# Reading a nanobody's interface with a DUF6690 protein

The target is a DUF6690 domain-containing protein from Planctomycetota, possibly a single domain of it.

Target sequence: MRRWPRVSTGMPHPQLQGYRVSLVSGTNLGDVAGSLTYFFNARQQVQRITLRGTTGDPGALASLLASRFHFVRRLTNDPGLVCYESVDSHNRTNGTLKIRTAHTIDASRPYTRFEVDLVIDRPEW

Starting nanobody: QVQLQESGGGLVQPGGSLRLSCAASGSIFDLDDGGWYRQPPGKQREWVATITFFGRTYYADSVKGRFAISRDNAKNTVYLQMNDLKPEDTAVYYCNADSFGESSWGQGTQVTVSS

The predicted pose of the binder on its target:
């Protein structure tokens, strides 16, 4: 059984303790392979989540974030980038999902066609 | 690894202003958190300010109201605007940034506040 390696932000504020999980693709093109990190505040509450990795189909991730985290698609000036954002009650951004087609496309590797970069940061203060 | 380069330090009179910049390179992903530390002569390095990925800011009590940290994610650059500088702000200022949970440090830039 693998232990969750600790990750530190190195900053005294916000005081966050991170735990990183390696993800691998299973049987679905929508699976994400990469690193998922949860960051906890001093009250042991999740404050920040980061996910960086690849997927064959980012649609499931985008749908989950839209339905449960209120992410909304945003237009970009970069045609290779699809961006979703979430905002707090003061219209301040507290989450982004960035999706790009991978620089090297290999038809024999359908699970790596898209790169995803997710940041959620919902501070308690 | 992210490589950081500070600039903007120098000599300034009390009450003056300086703007420090920290340009990041070497990473294909955006910075997570950015920050500034300083090391006064003969003292330990101390934290000055942090800016998070989405722009929330935190300051040491000694600089609140005088310093402002900001960032430009498109340029992977973090800034520290220092106003109303005092002799006790004299230090080597270090940029610190996280990328994907890994922390990097710049080489430092000297700020000297002297009449």

Every structure and binding change here is a computational prediction, not an observation. Numbering runs sequentially along each chain, without an antibody scheme.

The binder's CDR2 loop and nearby framework lie along the target's loop from Gly10 to Pro14, while binder Phe54 rests on target residues 93 to 96, Val119 and Asp121. In CDR1, Asp30 and Asp33 form salt bridges with target Lys98 and Arg48, respectively. In CDR3, Phe100 meets target Arg20, Ser35 and Arg52.

Each candidate makes swaps in the binder and is compared with the working design, the best so far. Swaps carry forward only where stated.

## Tyrosine 58 to leucine

With Leu58, the binder is predicted to bind much less tightly. Leucine still touches target His13 and Pro14, but may fit them less well than a flat ring. Binder Tyr37 also loses its hydrogen bond to the target's Gly10 backbone.

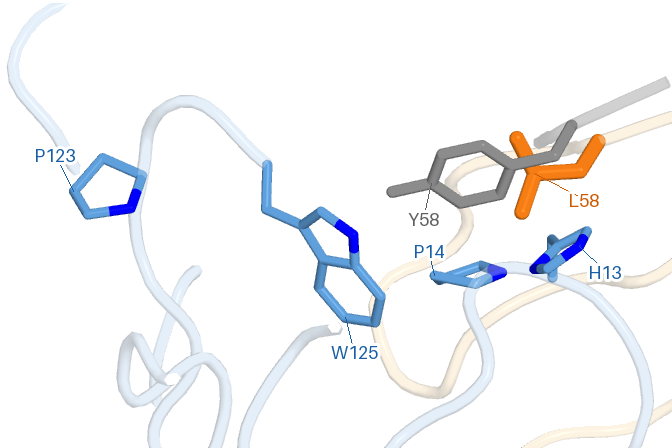
Tyrosine 58 to leucine beside target His13 and Pro14, with the old side chain gray, the new one orange and target residues blue. Each close-up shows one of several predicted models, with close polar atoms joined by dashes; some don't hold up in repeat predictions, and the text doesn't count them.

## Glycine 35 to aspartate, phenylalanine 53 to asparagine, phenylalanine 100 to tyrosine

Introducing these swaps is expected to lower binding sharply. The binder shifts, and neither Asp35 nor Asn53 finds a steady partner. Tyr100 keeps target Arg52 but loses Ser35 and the backbone hydrogen bond to Arg20. No single swap can be blamed.

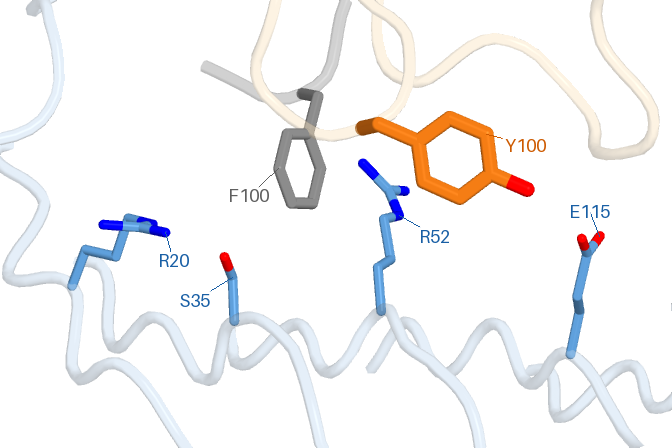
Phenylalanine 100 to tyrosine near target Arg20, Ser35 and Arg52.

## Aspartate 30 to glutamate, threonine 52 to asparagine, phenylalanine 54 to tyrosine

This candidate binds far more weakly in the model. It has no reliable placement, so new contacts cannot be read. The swaps look conservative, but together they alter the binder's contacts with target Lys98, Pro14 and the patch around Gly95.

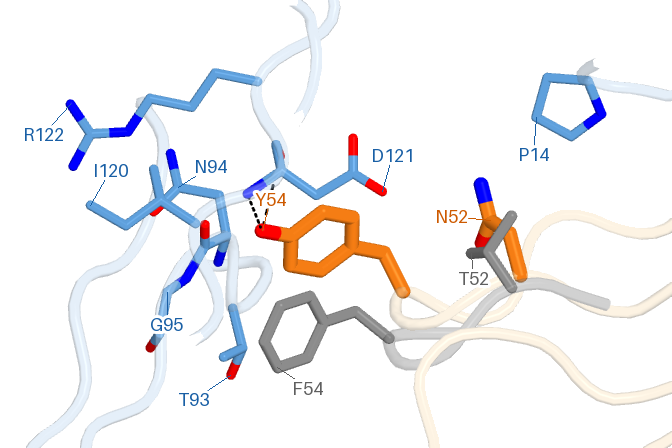
Phenylalanine 54 to tyrosine and threonine 52 to asparagine near target Pro14, Gly95 and Asp121.

## Phenylalanine 29 to tyrosine, aspartate 33 to leucine, glycine 35 to valine

Predicted binding strength is far lower, and the binder's position is uncertain. Leucine cannot keep Asp33's salt bridge with target Arg48, and valine adds bulk near target Met11. Either might contribute.

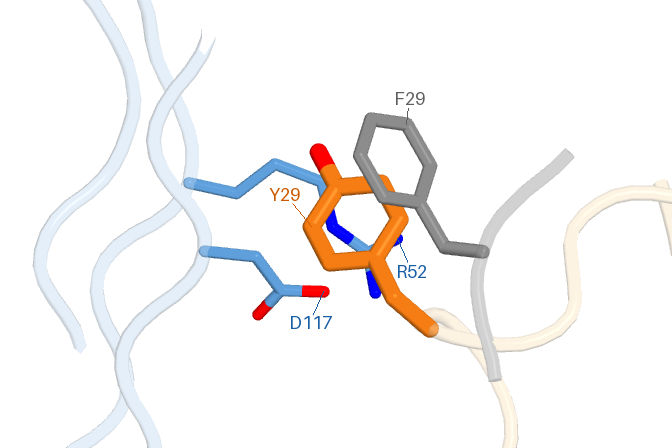
Phenylalanine 29 to tyrosine, laid onto the earlier pose beside target Arg52 and Asp117.

## Phenylalanine 29 to tyrosine

What this swap produces alone is essentially unaltered predicted binding. Either ring rests against target Arg52 and Asp117. This points to the swaps at 33 and 35 as the likelier trouble in the previous candidate.

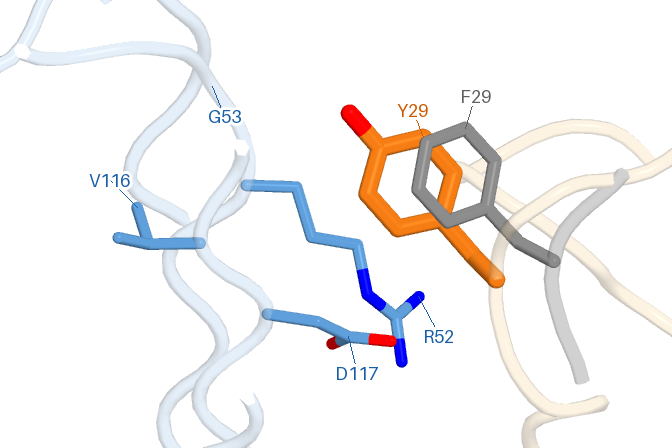
Phenylalanine 29 to tyrosine beside target Arg52 and Asp117.

## Glycine 35 to arginine, threonine 52 to arginine

Judged against the working design, the modelled hold is far looser. No dependable pose emerges. Long, charged side chains replace small residues facing target Met11 and Pro14, so crowding is a plausible cause.

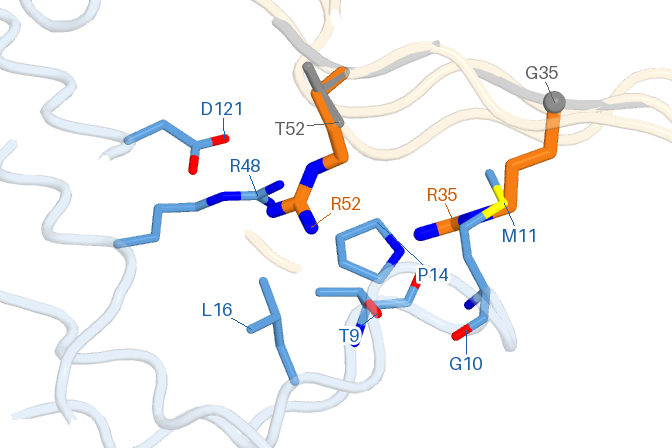
Threonine 52 and glycine 35 to arginine, laid onto the earlier pose near target Met11 and Pro14.

## Phenylalanine 53 to proline

With Pro53, the binder is predicted to bind more tightly. Phenylalanine leaned on target Val119, which proline only grazes. The binder shifts, bringing its Ile28 against target Lys98 and Asp117, and its Leu31 against target Thr96. The gain may come from this reseating, perhaps helped by proline stiffening CDR2. This becomes the working design.

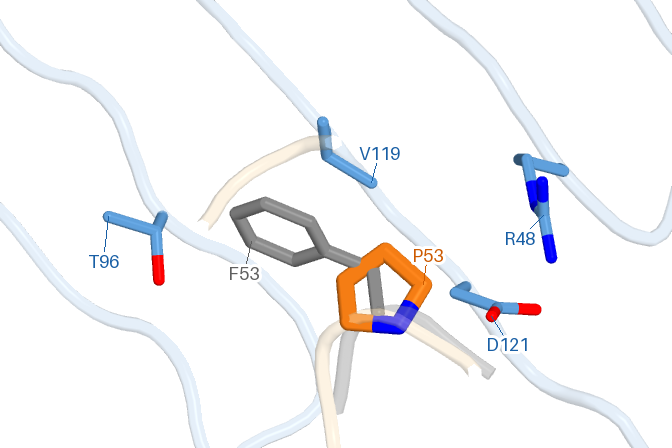
Phenylalanine 53 to proline near target Arg48, Val119 and Asp121.

## Phenylalanine 54 to histidine

Introducing His54 should leave binding about the same, the model predicts. Histidine covers much the same patch and hydrogen-bonds to target Thr96 and Asp121. Those bonds may only repay the cost of removing water from a polar ring.

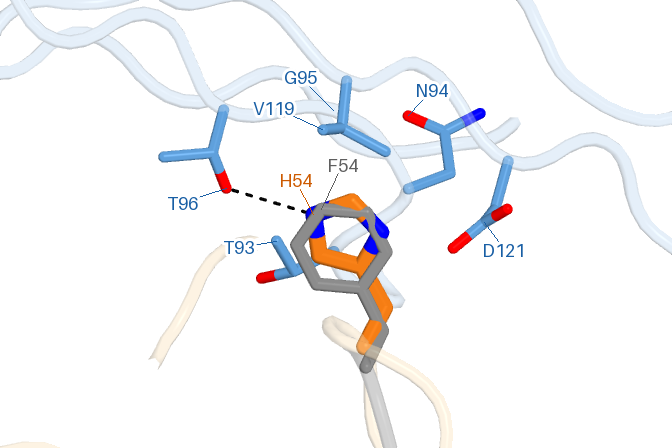
Phenylalanine 54 to histidine beside target Thr96, Val119 and Asp121.

## Tyrosine 58 to phenylalanine

The Phe58 candidate is computed to bind about as tightly as the working design. Its ring still lies on target His13 and Pro14. Set beside the leucine result, this suggests that the ring matters and the hydroxyl is dispensable.

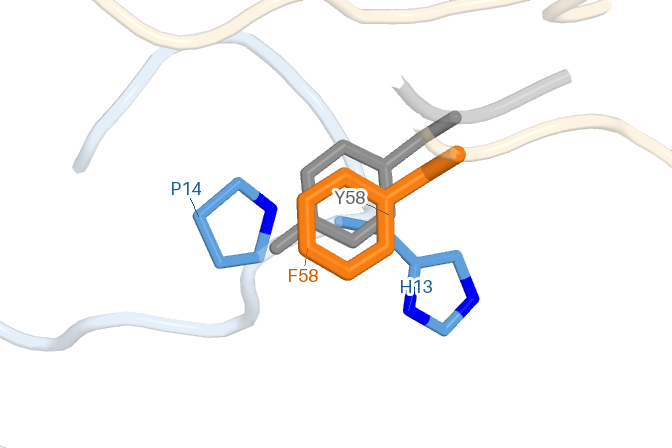
Tyrosine 58 to phenylalanine against target His13 and Pro14.

## Phenylalanine 54 to isoleucine, glycine 101 to leucine

Binding strength comes out far lower in the prediction. Branched Ile54 loses the ring's contacts with target Gly95 and Thr96, while Leu101 presses on target Arg20, which glycine only brushed. The binder shifts, pulling its Leu31 off target Thr96 and Val119. Either swap could be responsible.

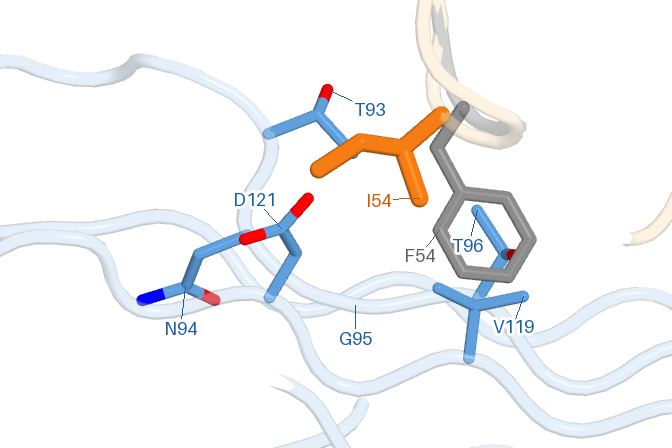
Phenylalanine 54 to isoleucine near target Gly95, Thr96 and Val119, with the old binder laid onto the new pose.

## Aspartate 33 to glycine, aspartate 98 to asparagine, glycine 101 to threonine

These swaps produce much weaker predicted binding. The binder cannot be placed with confidence. Glycine removes the salt bridge with target Arg48, and Asn98 alters a hydrogen-bond partner of the target's Gly10 backbone. Their effects cannot be separated from that of Thr101.

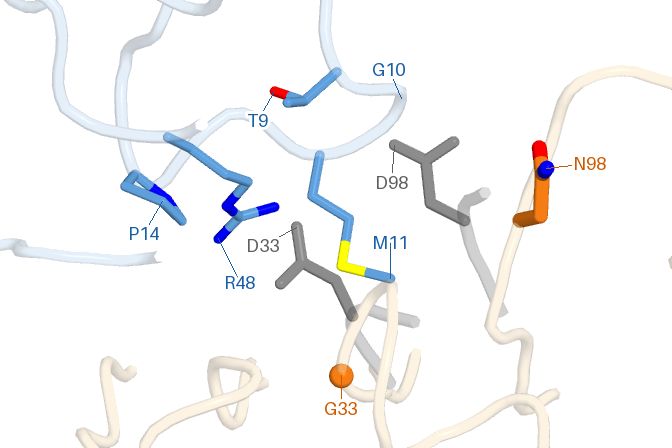
Aspartate 98 to asparagine and aspartate 33 to glycine, laid onto the earlier pose near target Gly10, Met11 and Arg48.

## Serine 99 to aspartate, phenylalanine 100 to glutamine

Against the working design, this candidate's computed hold is firmer. Asp99 turns serine's hydrogen bond with target Arg52 into a salt bridge. Gln100 keeps the backbone hydrogen bond to target Arg20 and the contact with Arg52. Acidic and polar groups plausibly suit this arginine-rich surface, though neither swap is tested alone. Both carry forward.

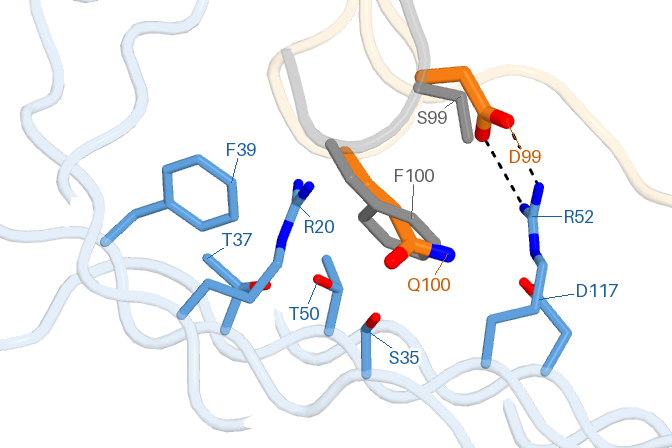
Phenylalanine 100 to glutamine and serine 99 to aspartate near target Arg20, Thr50 and Arg52.

## Phenylalanine 54 to histidine, with the new CDR3

With His54, the binder appears in the model to bind just as tightly. Histidine again hydrogen-bonds to target Thr96, though it loses contact with Asp121. The two rings seem interchangeable here.

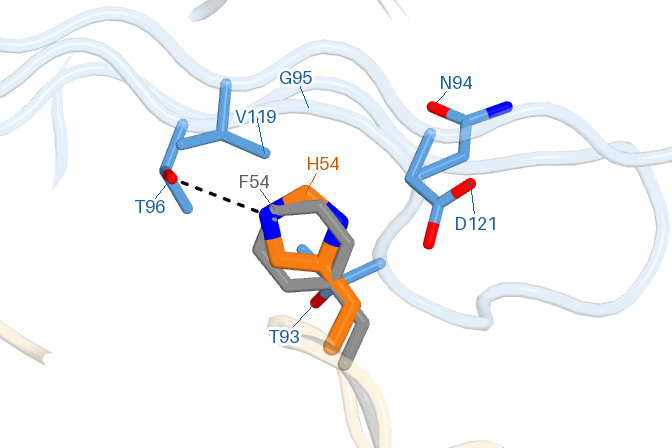
Phenylalanine 54 to histidine near target Gly95, Thr96 and Asp121.

## Arginine 56 to asparagine

Introducing Asn56 is predicted to leave binding intact. Arginine lay against target Pro123 and formed a salt bridge with Glu124, whereas asparagine just skims Pro123. That bridge evidently adds little, perhaps because water competes for it.

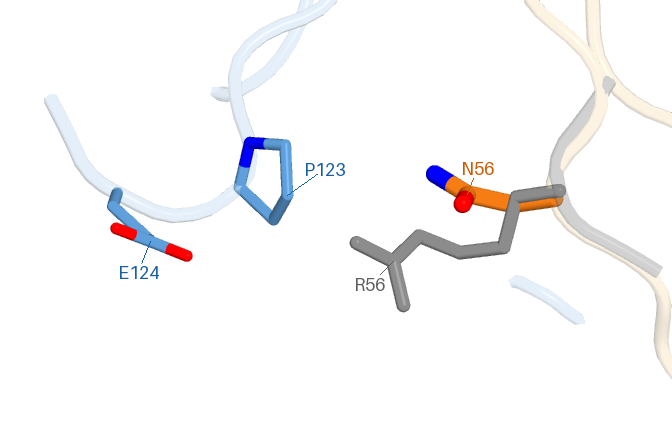
Arginine 56 to asparagine beside target Pro123 and Glu124.

## Glycine 34 to methionine, phenylalanine 54 to histidine, tyrosine 58 to phenylalanine

This candidate is predicted to bind more tightly than the working design. His54 hydrogen-bonds to the target backbone from Asn94 to Thr96, and to the Thr96 and Asp121 side chains. Phe58 adds target Trp125, and binder Leu31 settles on target Thr96, Asp117 and Val119.

Met34, like glycine, hardly reaches target Met11. Since His54 and Phe58 were each neutral alone, methionine may act indirectly, or the combination may matter. All three carry forward.

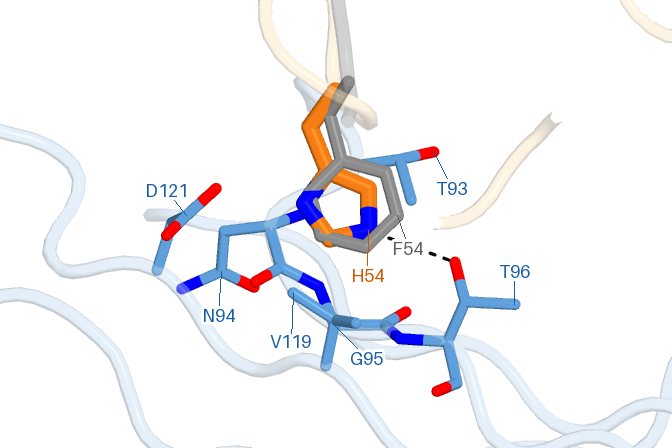
Phenylalanine 54 to histidine among target Asn94, Gly95, Thr96 and Asp121.

## Aspartate 30 to asparagine, glycine 35 to arginine

Modelled binding strength is far lower. Neutral Asn30 gives up the salt bridge with target Lys98, and Arg35 gains no real contact with target Met11. The binder shifts and its Leu31 loses its packing. Lost charge and added bulk could both contribute.

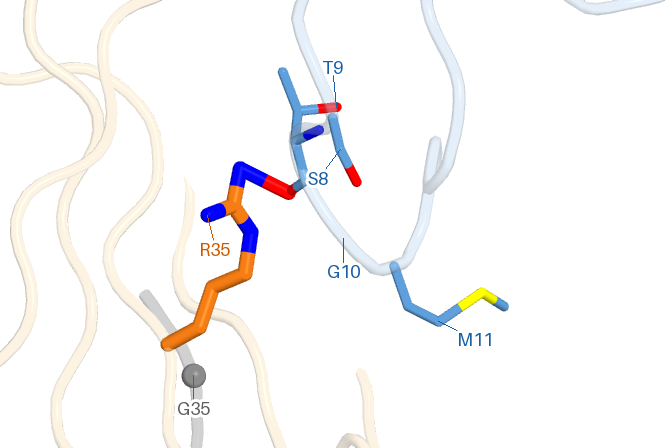
Glycine 35 to arginine near target Gly10 and Met11.

## Aspartate 30 to glycine, phenylalanine 58 to tyrosine, glycine 101 to alanine

What these swaps produce is weaker predicted binding. Gly30 cannot form the salt bridge with target Lys98, Tyr58 loses target Trp125, and Ala101 loses glycine's backbone hydrogen bond with target Ser8. Tyrosine matched phenylalanine earlier, so the other two swaps are likelier causes.

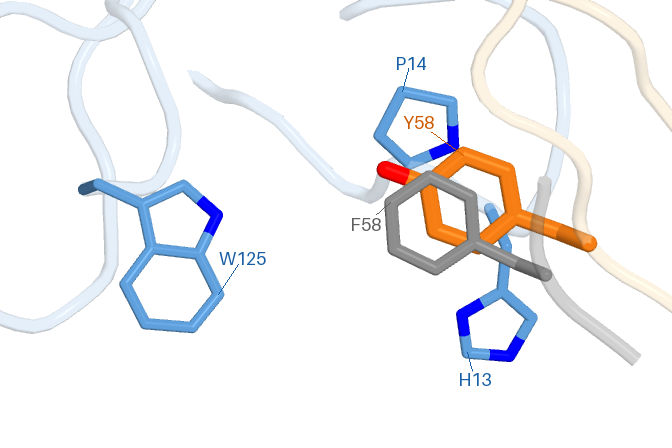
Phenylalanine 58 to tyrosine near target His13, Pro14 and Trp125.

## Asparagine 96 to alanine

Compared with the working design, the predicted hold is looser. Asparagine packed against target Met11, which the shorter alanine scarcely reaches. Binder Asp33 loses Met11 too, suggesting that Asn96 helps seat this target loop.

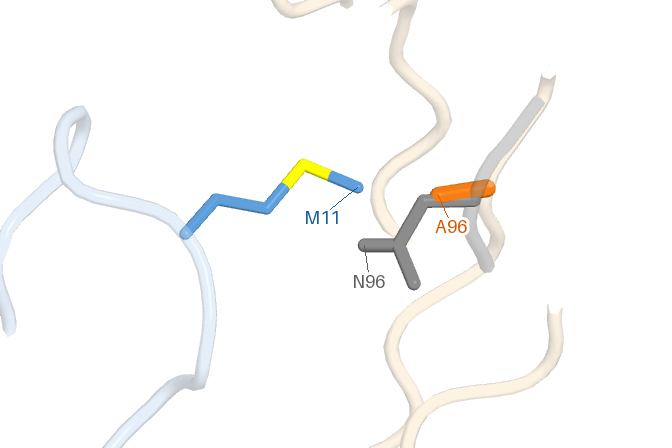
Asparagine 96 to alanine beside target Met11.

## Glutamine 100 to glutamate

With Glu100, the binder is expected to bind about as tightly. Glutamine hydrogen-bonded to target Arg20, Thr37 and Thr50. Glutamate keeps the Thr50 bond and forms salt bridges with target Arg20 and Arg52. The cost of burying a charge may cancel that attraction.

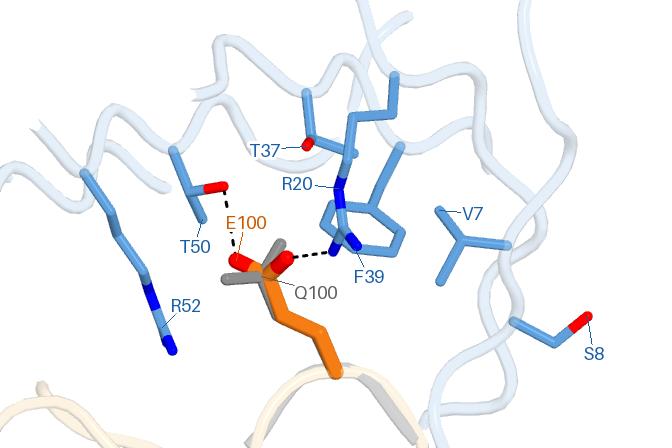
Glutamine 100 to glutamate among target Arg20, Thr37, Thr50 and Arg52.

## The final design

The best design carries Met34, Pro53, His54, Phe58, Asp99 and Gln100. It is predicted to bind far more tightly than the starting nanobody, through a confidently modelled interface.

Final sequence: QVQLQESGGGLVQPGGSLRLSCAASGSIFDLDDMGWYRQPPGKQREWVATITPHGRTFYADSVKGRFAISRDNAKNTVYLQMNDLKPEDTAVYYCNADDQGESSWGQGTQVTVSS

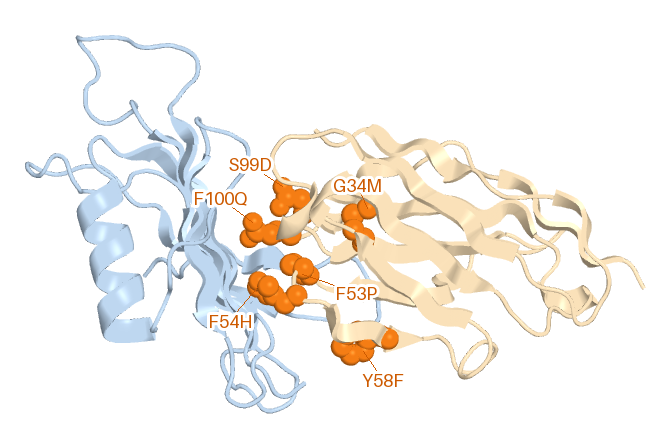
The final complex, with the target pale blue, the binder pale orange and side chains that differ from the start as orange spheres.

## What this target wants

Along the target's loop from Gly10 to Pro14, the predictions favor an aromatic ring at binder position 58 and asparagine at 96, alongside Trp47, Thr50, Thr52 and Asp98. Leucine at 58 and alanine at 96 are best avoided.

At the patch around target Thr96 and Val119, they favor histidine or phenylalanine at binder position 54, with proline at 53 and Leu31 packing nearby. Met34 belongs to the best combination, though its role is unclear.

Facing the target's positive charges, they favor binder Asp30 for Lys98, Asp33 for Arg48, Asp99 for Arg52, and glutamine or glutamate at 100 for Arg20. Extra salt bridges do not always improve predicted binding.

Binder positions 29 and 56 tolerate the single swaps tried. Every candidate that replaces Asp30, Asp33, Gly35, Thr52 or Gly101 fares worse, though always alongside other swaps. The cautious reading is to keep those acids and avoid adding bulk at the small residues.